The starting design was a 70-residue minibinder directed at a PAS domain-containing protein from Ferrovibrio.

Target sequence: MGMKAAPKSLVLAQRNIATLQDFLPKVQQHGVAQFIHHVLSIHPAERLPSRRDFDPLAIPGLLSGIALATVERENGQIRLRMKVVGQDLVDASPVRLSQRYLDEVLIDLPGADIILRSRLQVVETGCAYLRKGAPSMPFTYRMMALEYVHCPLSDDGETVDHILSFFSYRRVPRNESF

Starting binder: MKKKKDDDDDDDVDEKLSKYISKAFPIVMEKFPKKLENKSGSDGDVEEIIEEAIKEFIDILQFIISWERD

In silico complex, binder last:
Amino acid sequence: MGMKAAPKSLVLAQRNIATLQDFLPKVQQHGVAQFIHHVLSIHPAERLPSRRDFDPLAIPGLLSGIALATVERENGQIRLRMKVVGQDLVDASPVRLSQRYLDEVLIDLPGADIILRSRLQVVETGCAYLRKGAPSMPFTYRMMALEYVHCPLSDDGETVDHILSFFSYRRVPRNESF
Amino acid sequence: MKKKKDDDDDDDVDEKLSKYISKAFPIVMEKFPKKLENKSGSDGDVEEIIEEAIKEFIDILQFIISWERD
């Protein structure tokens, strides 16, 4: 039998769809569930979504929690650069994130290697990543809970070239006078 | 001949910006009347709500600009 191996793009798509579907009963915050439902609704059947498949204005109420990282590959090394940083992340971060490489950001935020490692896992596996729990680094605001998802994006359907993320926070109200 | 300008990003950017403004504007304007209904009673409150609406609109546009910058 002249068996044709399933295209890599189809395998990645099926695996990522299944992963996102498996996340839904585990999600605790409504915004994260809404984001995952949206990603599933635009997910191609036979390849990973590209940046063109995702229209951020289809979910405008979630924009402030969205981030986009660019995957740059050079000489066998991967670097992640924050291309888009939603306002919730801008407000929460003690350091500037926009247009910076995450390995450089981590110099300013020791102990927060999960920020890089969680995204690198998505690059390696082509599958989304879900995290719940306490923040792993200091933020400008105190937070009760943090939940987020990282999703792979690929223009060619086989190589992850961006990481699309959504973050949801529960915050302690800010007091401008300490 | 067509290196930079005609089919480059200018026409797509203008059309996309108009589209994104048209989508973003209703979101801000839906929130604005409800905030006024809850806080209408002082000029300072209304001015603060208007300023927040303008900032939210600008934040959305800045997001779009960053998103489209390739």

All structures and effects described here came from computational prediction, and none was measured.

The binder met the target with two helices. From the first, Lys23 formed a salt bridge with target Asp55 and lay against target Leu57, while Ile27 rested on target Pro60. From the second, Ile60 and Ile64 touched the target's Leu63 and Leu57, respectively, and Phe63 sat among its Pro56, Leu63, Ile66 and Val84. Binder Trp67 covered target Phe54, Pro56, Leu68, Val84 and Leu164. Backbone hydrogen bonds joined Trp67 to target Arg51 and binder Arg69 to target Lys83.

## Mutant 1: Tyr20Leu, Phe63Tyr

Tyr20Leu with Phe63Tyr sent predicted binding sharply downward, and the starting design was kept. Tyr20, in the first helix, had made no lasting contact, whereas Phe63 had occupied a hydrophobic patch. An added hydroxyl may be costly to bury there, but the mutant could not be placed reliably on the target, so the cause remained uncertain.

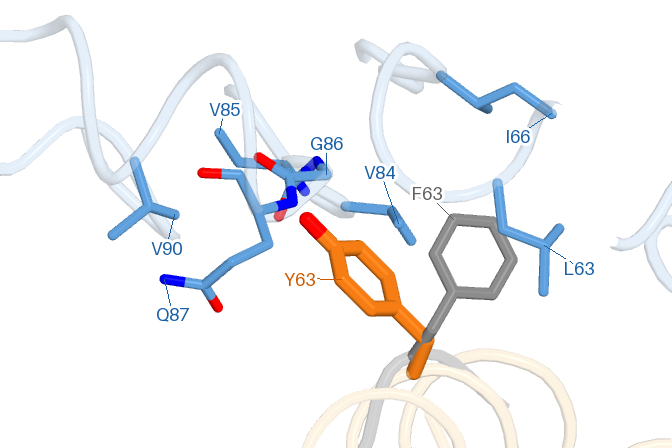
Phe63Tyr is overlaid on the earlier pose, with the old side chain gray, the new one orange, and target residues including Leu63, Ile66 and Val84 blue. These views use one predicted model apiece and draw its polar contacts as dashes; the text follows the consensus of the predictions, so the two can differ.

## Mutant 2: Lys4Ile, Lys23Arg, Glu56Phe, Asp70Asn

Introducing Lys4Ile, Lys23Arg, Glu56Phe and Asp70Asn increased predicted affinity, and all four were carried forward. At the binder's tail, Asp70 had only grazed target Lys83. Asn70 lay against it, made a backbone hydrogen bond to target Arg51 and hydrogen-bonded to target Gln99. Arg23 preserved the salt bridge, Phe56 in the second helix gained a light touch on target Pro60, and loop position 4 stayed free.

Binder Ile64 and Trp67 also gained packing on target Pro56 and Arg51, respectively, while Arg69 lost its backbone bond. Better anchoring of the tail was a plausible cause, though no replacement was tested alone.

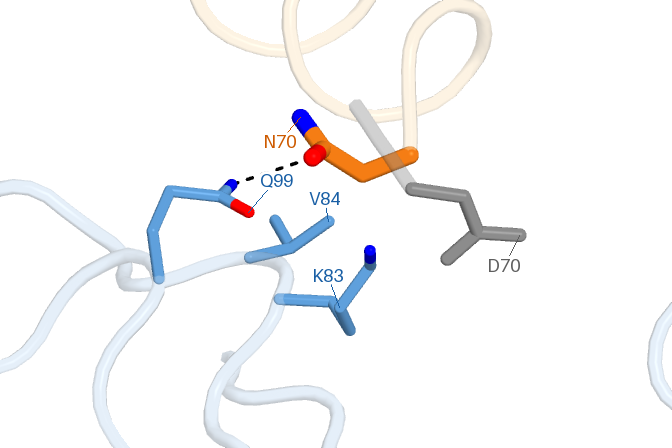
Asp70Asn is shown near target Lys83, Val84 and Gln99, with the old binder laid onto the new pose.

## Mutant 3: Ala24Leu, Ser66Gln

Ala24Leu and Ser66Gln stabilized the modelled complex, giving a new best design so far. In the second helix, Ser66 had scarcely reached target Lys83 and Val84. The longer glutamine lay along Val84 and hydrogen-bonded to the backbone of target Val85. This grip on a strand probably mattered more than the first-helix replacement, since Leu24, like the alanine, only brushed target Leu57.

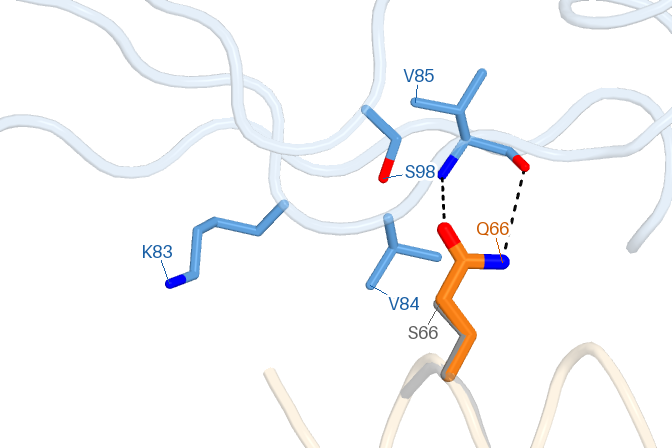
Ser66Gln is shown beside target Lys83, Val84, Val85 and Ser98.

## Mutant 4: Ser22Ala, Lys31Arg

The mutant with Ser22Ala and Lys31Arg was predicted to bind about as tightly as the best design so far, and was not adopted. Neither first-helix position had engaged the target before, and afterwards Arg31 merely skimmed target Gly61, which has no side chain to pair with a charge.

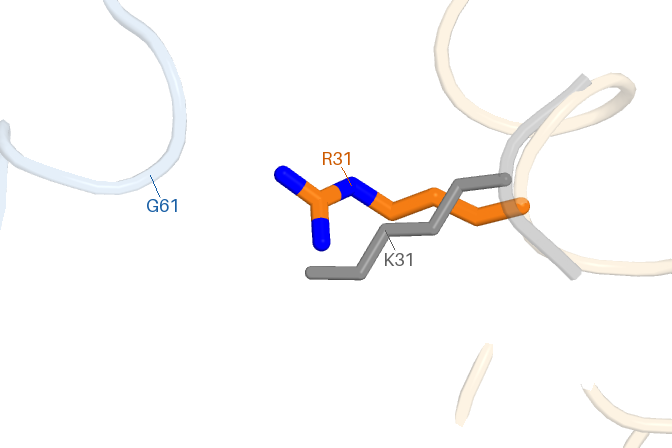
Lys31Arg is shown near target Gly61.

## Mutant 5: Phe63His, Asn70Glu

The computed effect of Phe63His and Asn70Glu on binding was strongly detrimental, and both were dropped. No dependable pose emerged. Histidine offered a smaller, more polar ring to the hydrophobic patch, and glutamate may have disturbed the tail's bonds to target Arg51 and Gln99. Either could have caused the loss.

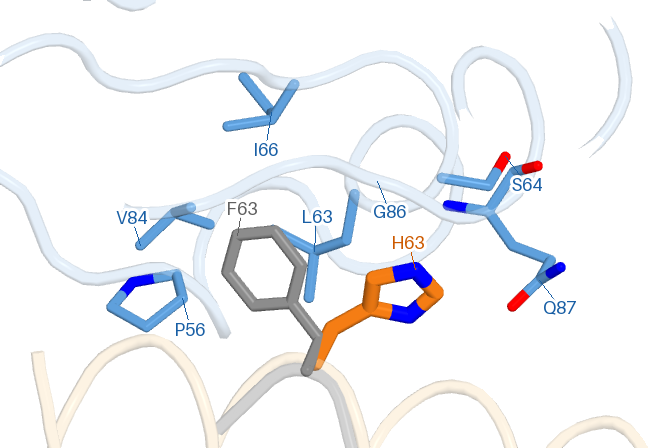
Phe63His is shown among target Pro56, Leu63, Ile66 and Val84.

## Mutant 6: Ile60Thr, Gln62Asn, Glu68Val

With Ile60Thr, Gln62Asn and Glu68Val, predicted binding moved upward, and these second-helix replacements were retained. Ile60 had by then rested on target Pro60, whereas the smaller threonine only grazed target Leu57, Pro60 and Leu63. Positions 62 and 68 had no stable contact before or after. Binder Asp59 newly settled against target Gln87, but the contacts did not clearly explain the gain.

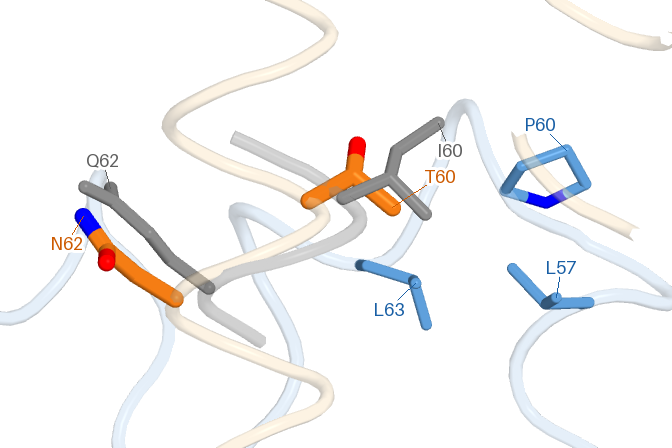
Ile60Thr and Gln62Asn are shown with target Leu57, Pro60 and Leu63.

## Mutant 7: Tyr20Glu, Lys55Arg, Phe63Ile, Gln66Asn

Introducing Tyr20Glu, Lys55Arg, Phe63Ile and Gln66Asn greatly decreased predicted affinity, and the mutant was discarded. Its placement was uncertain, leaving only the old contacts as evidence. Tyr20 had come to lie on target Pro56 and Leu57, a nonpolar surface ill suited to glutamate. Isoleucine lacked the broad ring of Phe63, and the shorter Asn66 may have fallen short of target Val85. Lys55, in the second helix, had only a marginal contact with target Gln87 to lose.

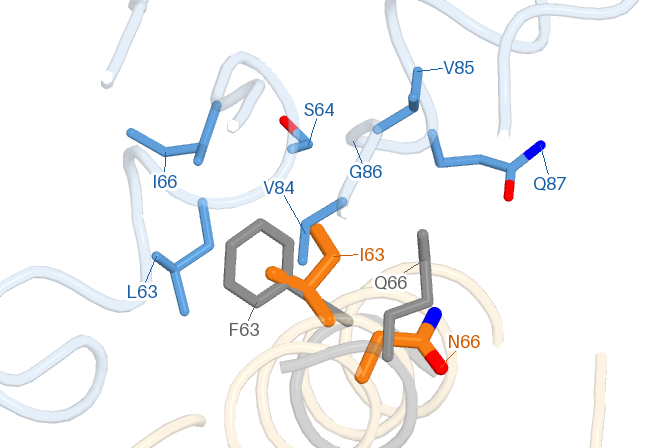
Phe63Ile and Gln66Asn are shown with target Leu63, Ile66, Val84 and Val85.

## Mutant 8: Asp59Asn, Ile64Ala

Asp59Asn and Ile64Ala destabilized the predicted complex and were not kept. Ile64 had covered target Pro56 and Leu57, and alanine's methyl group held neither. Asn59 retained only a trace of the contact with target Gln87, and binder Leu24 lost the packing it had acquired on Leu57. Reduced hydrophobic burial was a likely contributor.

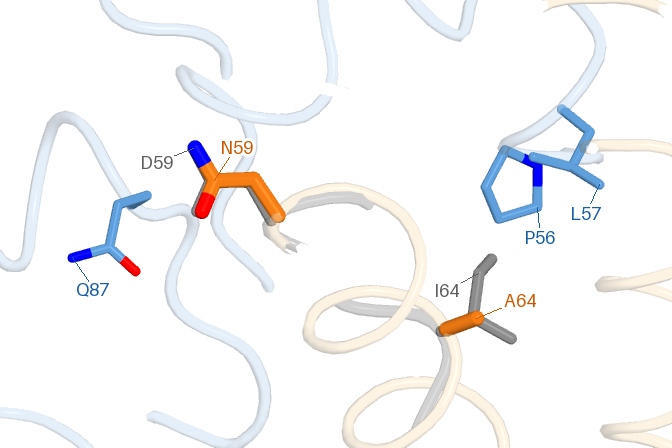
Ile64Ala and Asp59Asn are shown with target Pro56, Leu57 and Gln87.

## Mutant 9: Arg23Gly, Lys55Arg, Phe63Tyr

The mutant with Arg23Gly, Lys55Arg and Phe63Tyr was predicted to bind far less tightly than the best design so far, which stood. Gly23 gave up the salt bridge to target Asp55 and most of the contact with target Leu57; glycine also tends to weaken helices. Arg55 lost the faint touch on target Gln87, and binder Asp59 no longer packed there.

Tyr63 stayed in the hydrophobic patch and hydrogen-bonded to the backbone of target Ile66, but lost target Pro56. Tyrosine could therefore be accommodated, and much of the damage may have arisen at position 23.

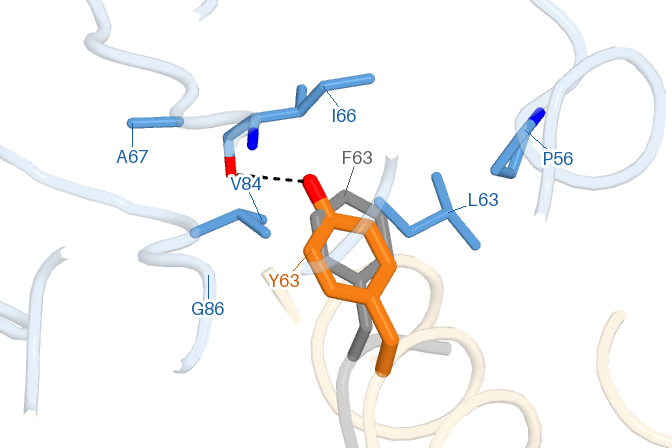
Phe63Tyr is shown among target Pro56, Leu63, Ile66, Val84 and Gly86.

## Mutant 10: Arg23Phe, Phe63Met, Gln66Tyr, Asn70Ser

Together, Arg23Phe, Phe63Met, Gln66Tyr and Asn70Ser were severely detrimental to modelled binding, and none was retained. They removed the charge facing target Asp55, the ring in the hydrophobic patch, and the amides beside target Val85 and Gln99. Without a trustworthy pose, these losses could not be weighed separately.

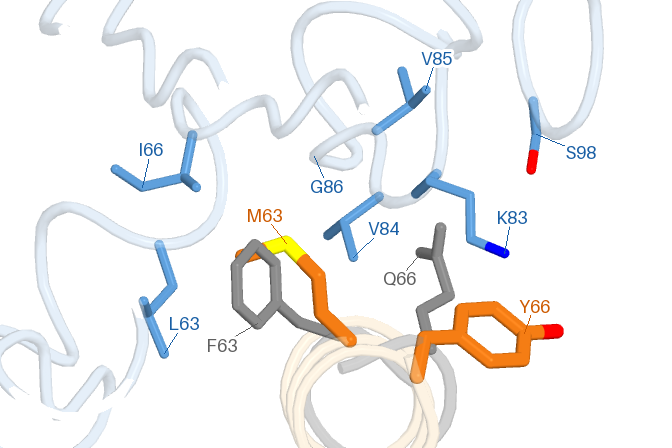
Phe63Met and Gln66Tyr are shown with target Leu63, Ile66, Val84 and Val85.

## Mutant 11: Pro33Lys, Ile64Leu

Pro33Lys with Ile64Leu shifted predicted binding upward, and this became the best design so far. Leu64 covered target Pro56 and Leu57 as isoleucine had, and position 33 in the first helix stayed off the interface, so the contacts offered no explanation. Both new residues favor helices more than those they replaced, which may have steadied the binder.

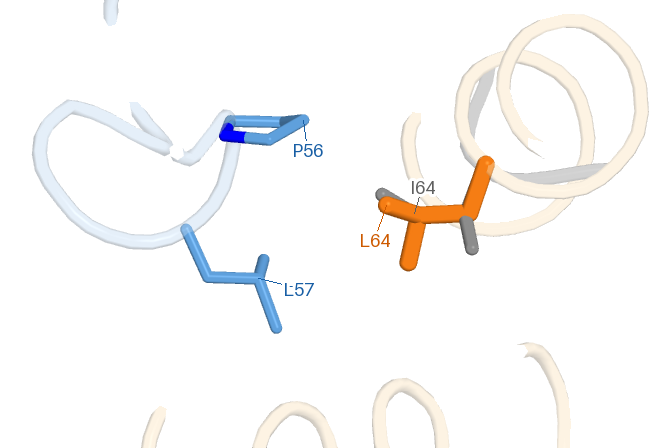
Ile64Leu is shown against target Pro56 and Leu57.

## Mutant 12: Lys2Arg, Ser42Thr

Introducing Lys2Arg and Ser42Thr left predicted affinity essentially unchanged, and neither was adopted. Both were conservative replacements in loops, with no persistent target contact before or after.

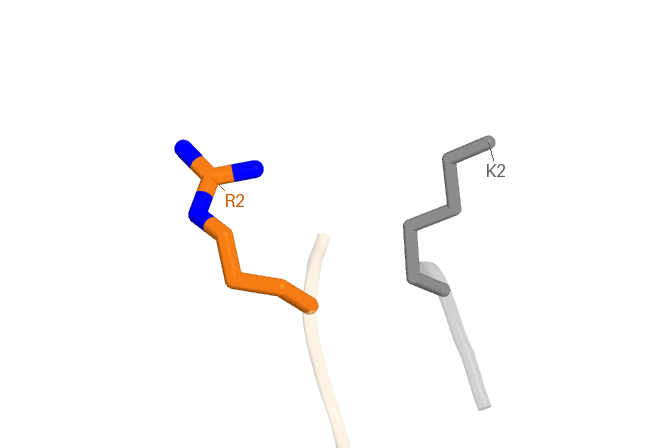
Lys2Arg is shown with no target residue near enough to draw.

## Mutant 13: Asp6Ser, Asp11Ile

Asp6Ser and Asp11Ile left the modelled complex about as stable as before and were set aside. They removed negative charges from the opening loop and first helix, at positions where neither old nor new side chains engaged the target.

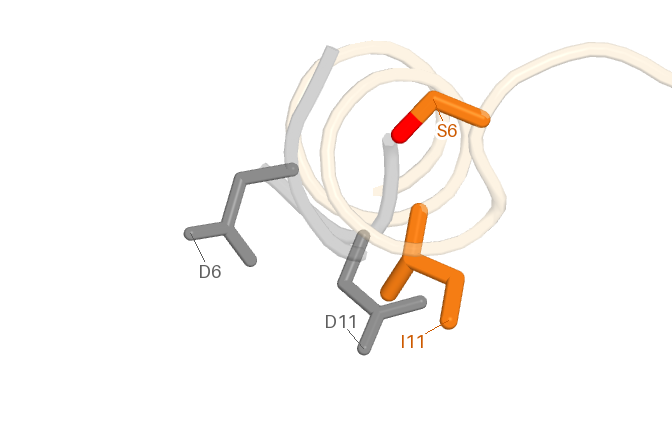
Asp6Ser and Asp11Ile are shown with the old binder laid onto the new pose and no target residue in range.

## Mutant 14: Leu36Lys, Gly44Leu

The mutant with Leu36Lys and Gly44Leu was expected to bind about as tightly as the best design so far, and did not replace it. These positions, in the first and second helices respectively, remained outside the interface. Binder Asp59 lost its packing on target Gln87, suggesting that this contact was dispensable.

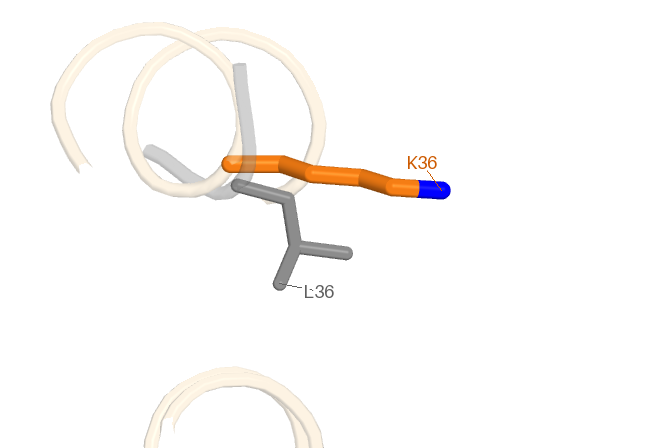
Leu36Lys is shown with no target residue nearby.

## Mutant 15: Leu24Ile, Ile27Met, Phe56Asp, Phe63Ser

The predicted effect of Leu24Ile, Ile27Met, Phe56Asp and Phe63Ser on binding was highly unfavorable, and the set was rejected. Ile24 still lay on target Leu57, while Met27 kept target Pro60 but lost Leu57. Asp56 gave up the packing that Phe56 had developed on Pro60.

Ser63 retained target Leu63 but lost the target's Pro56, Ile66 and Val84, and binder Gln66 also slipped off Val84. A new hydrogen bond from Ser63 to the backbone of target Gln87 apparently could not repay so much lost nonpolar contact.

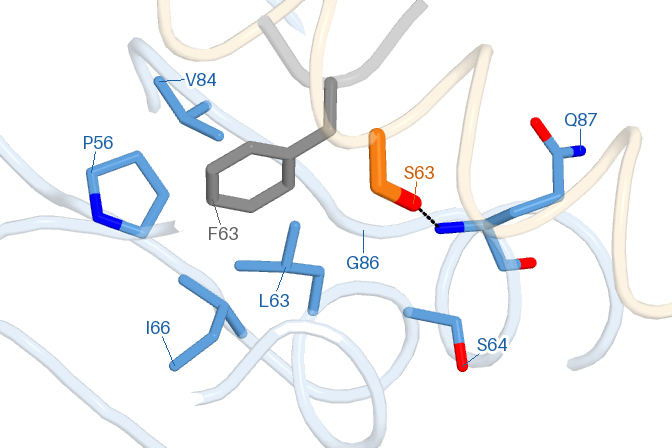
Phe63Ser is shown with target Pro56, Leu63, Ile66, Val84 and Gln87.

## Mutant 16: Tyr20Asp, Arg23Lys

Tyr20Asp and Arg23Lys moved predicted binding downward and were not kept. Both new residues still touched target Leu57, but Asp20 lost target Pro56, Lys23 made no salt bridge with target Asp55, and binder Leu24 came away from Leu57. Lysine had formed that bridge in the starting design, so the new carboxylate may have interfered, by competing for the lysine or repelling Asp55.

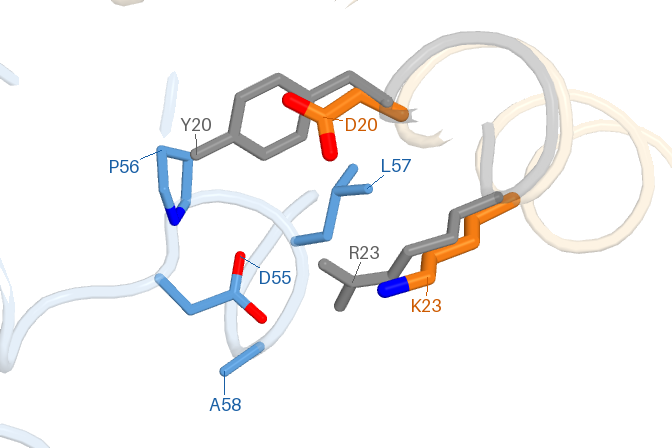
Tyr20Asp and Arg23Lys are shown with target Asp55, Pro56, Leu57 and Ala58.

The best design overall was mutant 11, which had a confidently modelled interface and was predicted to bind far better than the start. It carried Lys4Ile, Lys23Arg, Ala24Leu, Pro33Lys, Glu56Phe, Ile60Thr, Gln62Asn, Ile64Leu, Ser66Gln, Glu68Val and Asp70Asn.

Final binder: MKKIKDDDDDDDVDEKLSKYISRLFPIVMEKFKKKLENKSGSDGDVEEIIEEAIKFFIDTLNFLIQWVRN

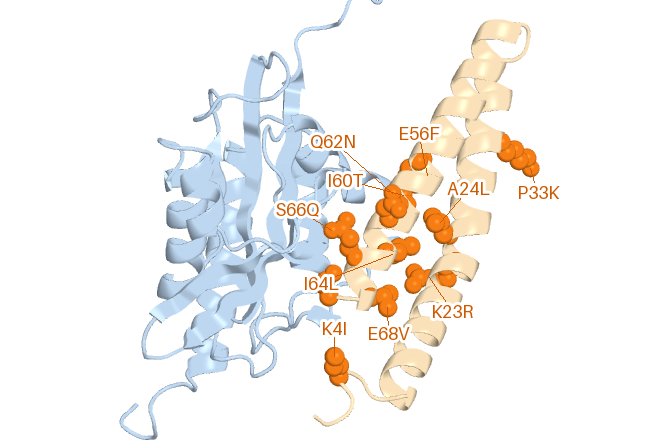
The final complex is shown with the target pale blue, the binder pale orange, and side chains that differ from the start as orange spheres.

For this target, the predictions favored an aromatic center, with binder Phe63 and Trp67 on the hydrophobic surface around target Pro56 and Val84. Every mutant lacking Phe63 fared far worse, although each carried other replacements, and Trp67 was never varied. Around this center they favored substantial nonpolar or aromatic side chains at binder positions 20, 24, 27, 56 and 64, covering target Pro56, Leu57 and Pro60.

At the rim, the preferred design placed a positive Arg23 opposite target Asp55, the long amide of Gln66 by the backbone of target Val85, and Asn70 by target Arg51, Lys83 and Gln99. Mutants altered only outside the interface made little difference. The predictions disfavored combinations that replaced Phe63, shrank position 64, removed the charge at 23, or put acidic side chains at 20, 56 or 70.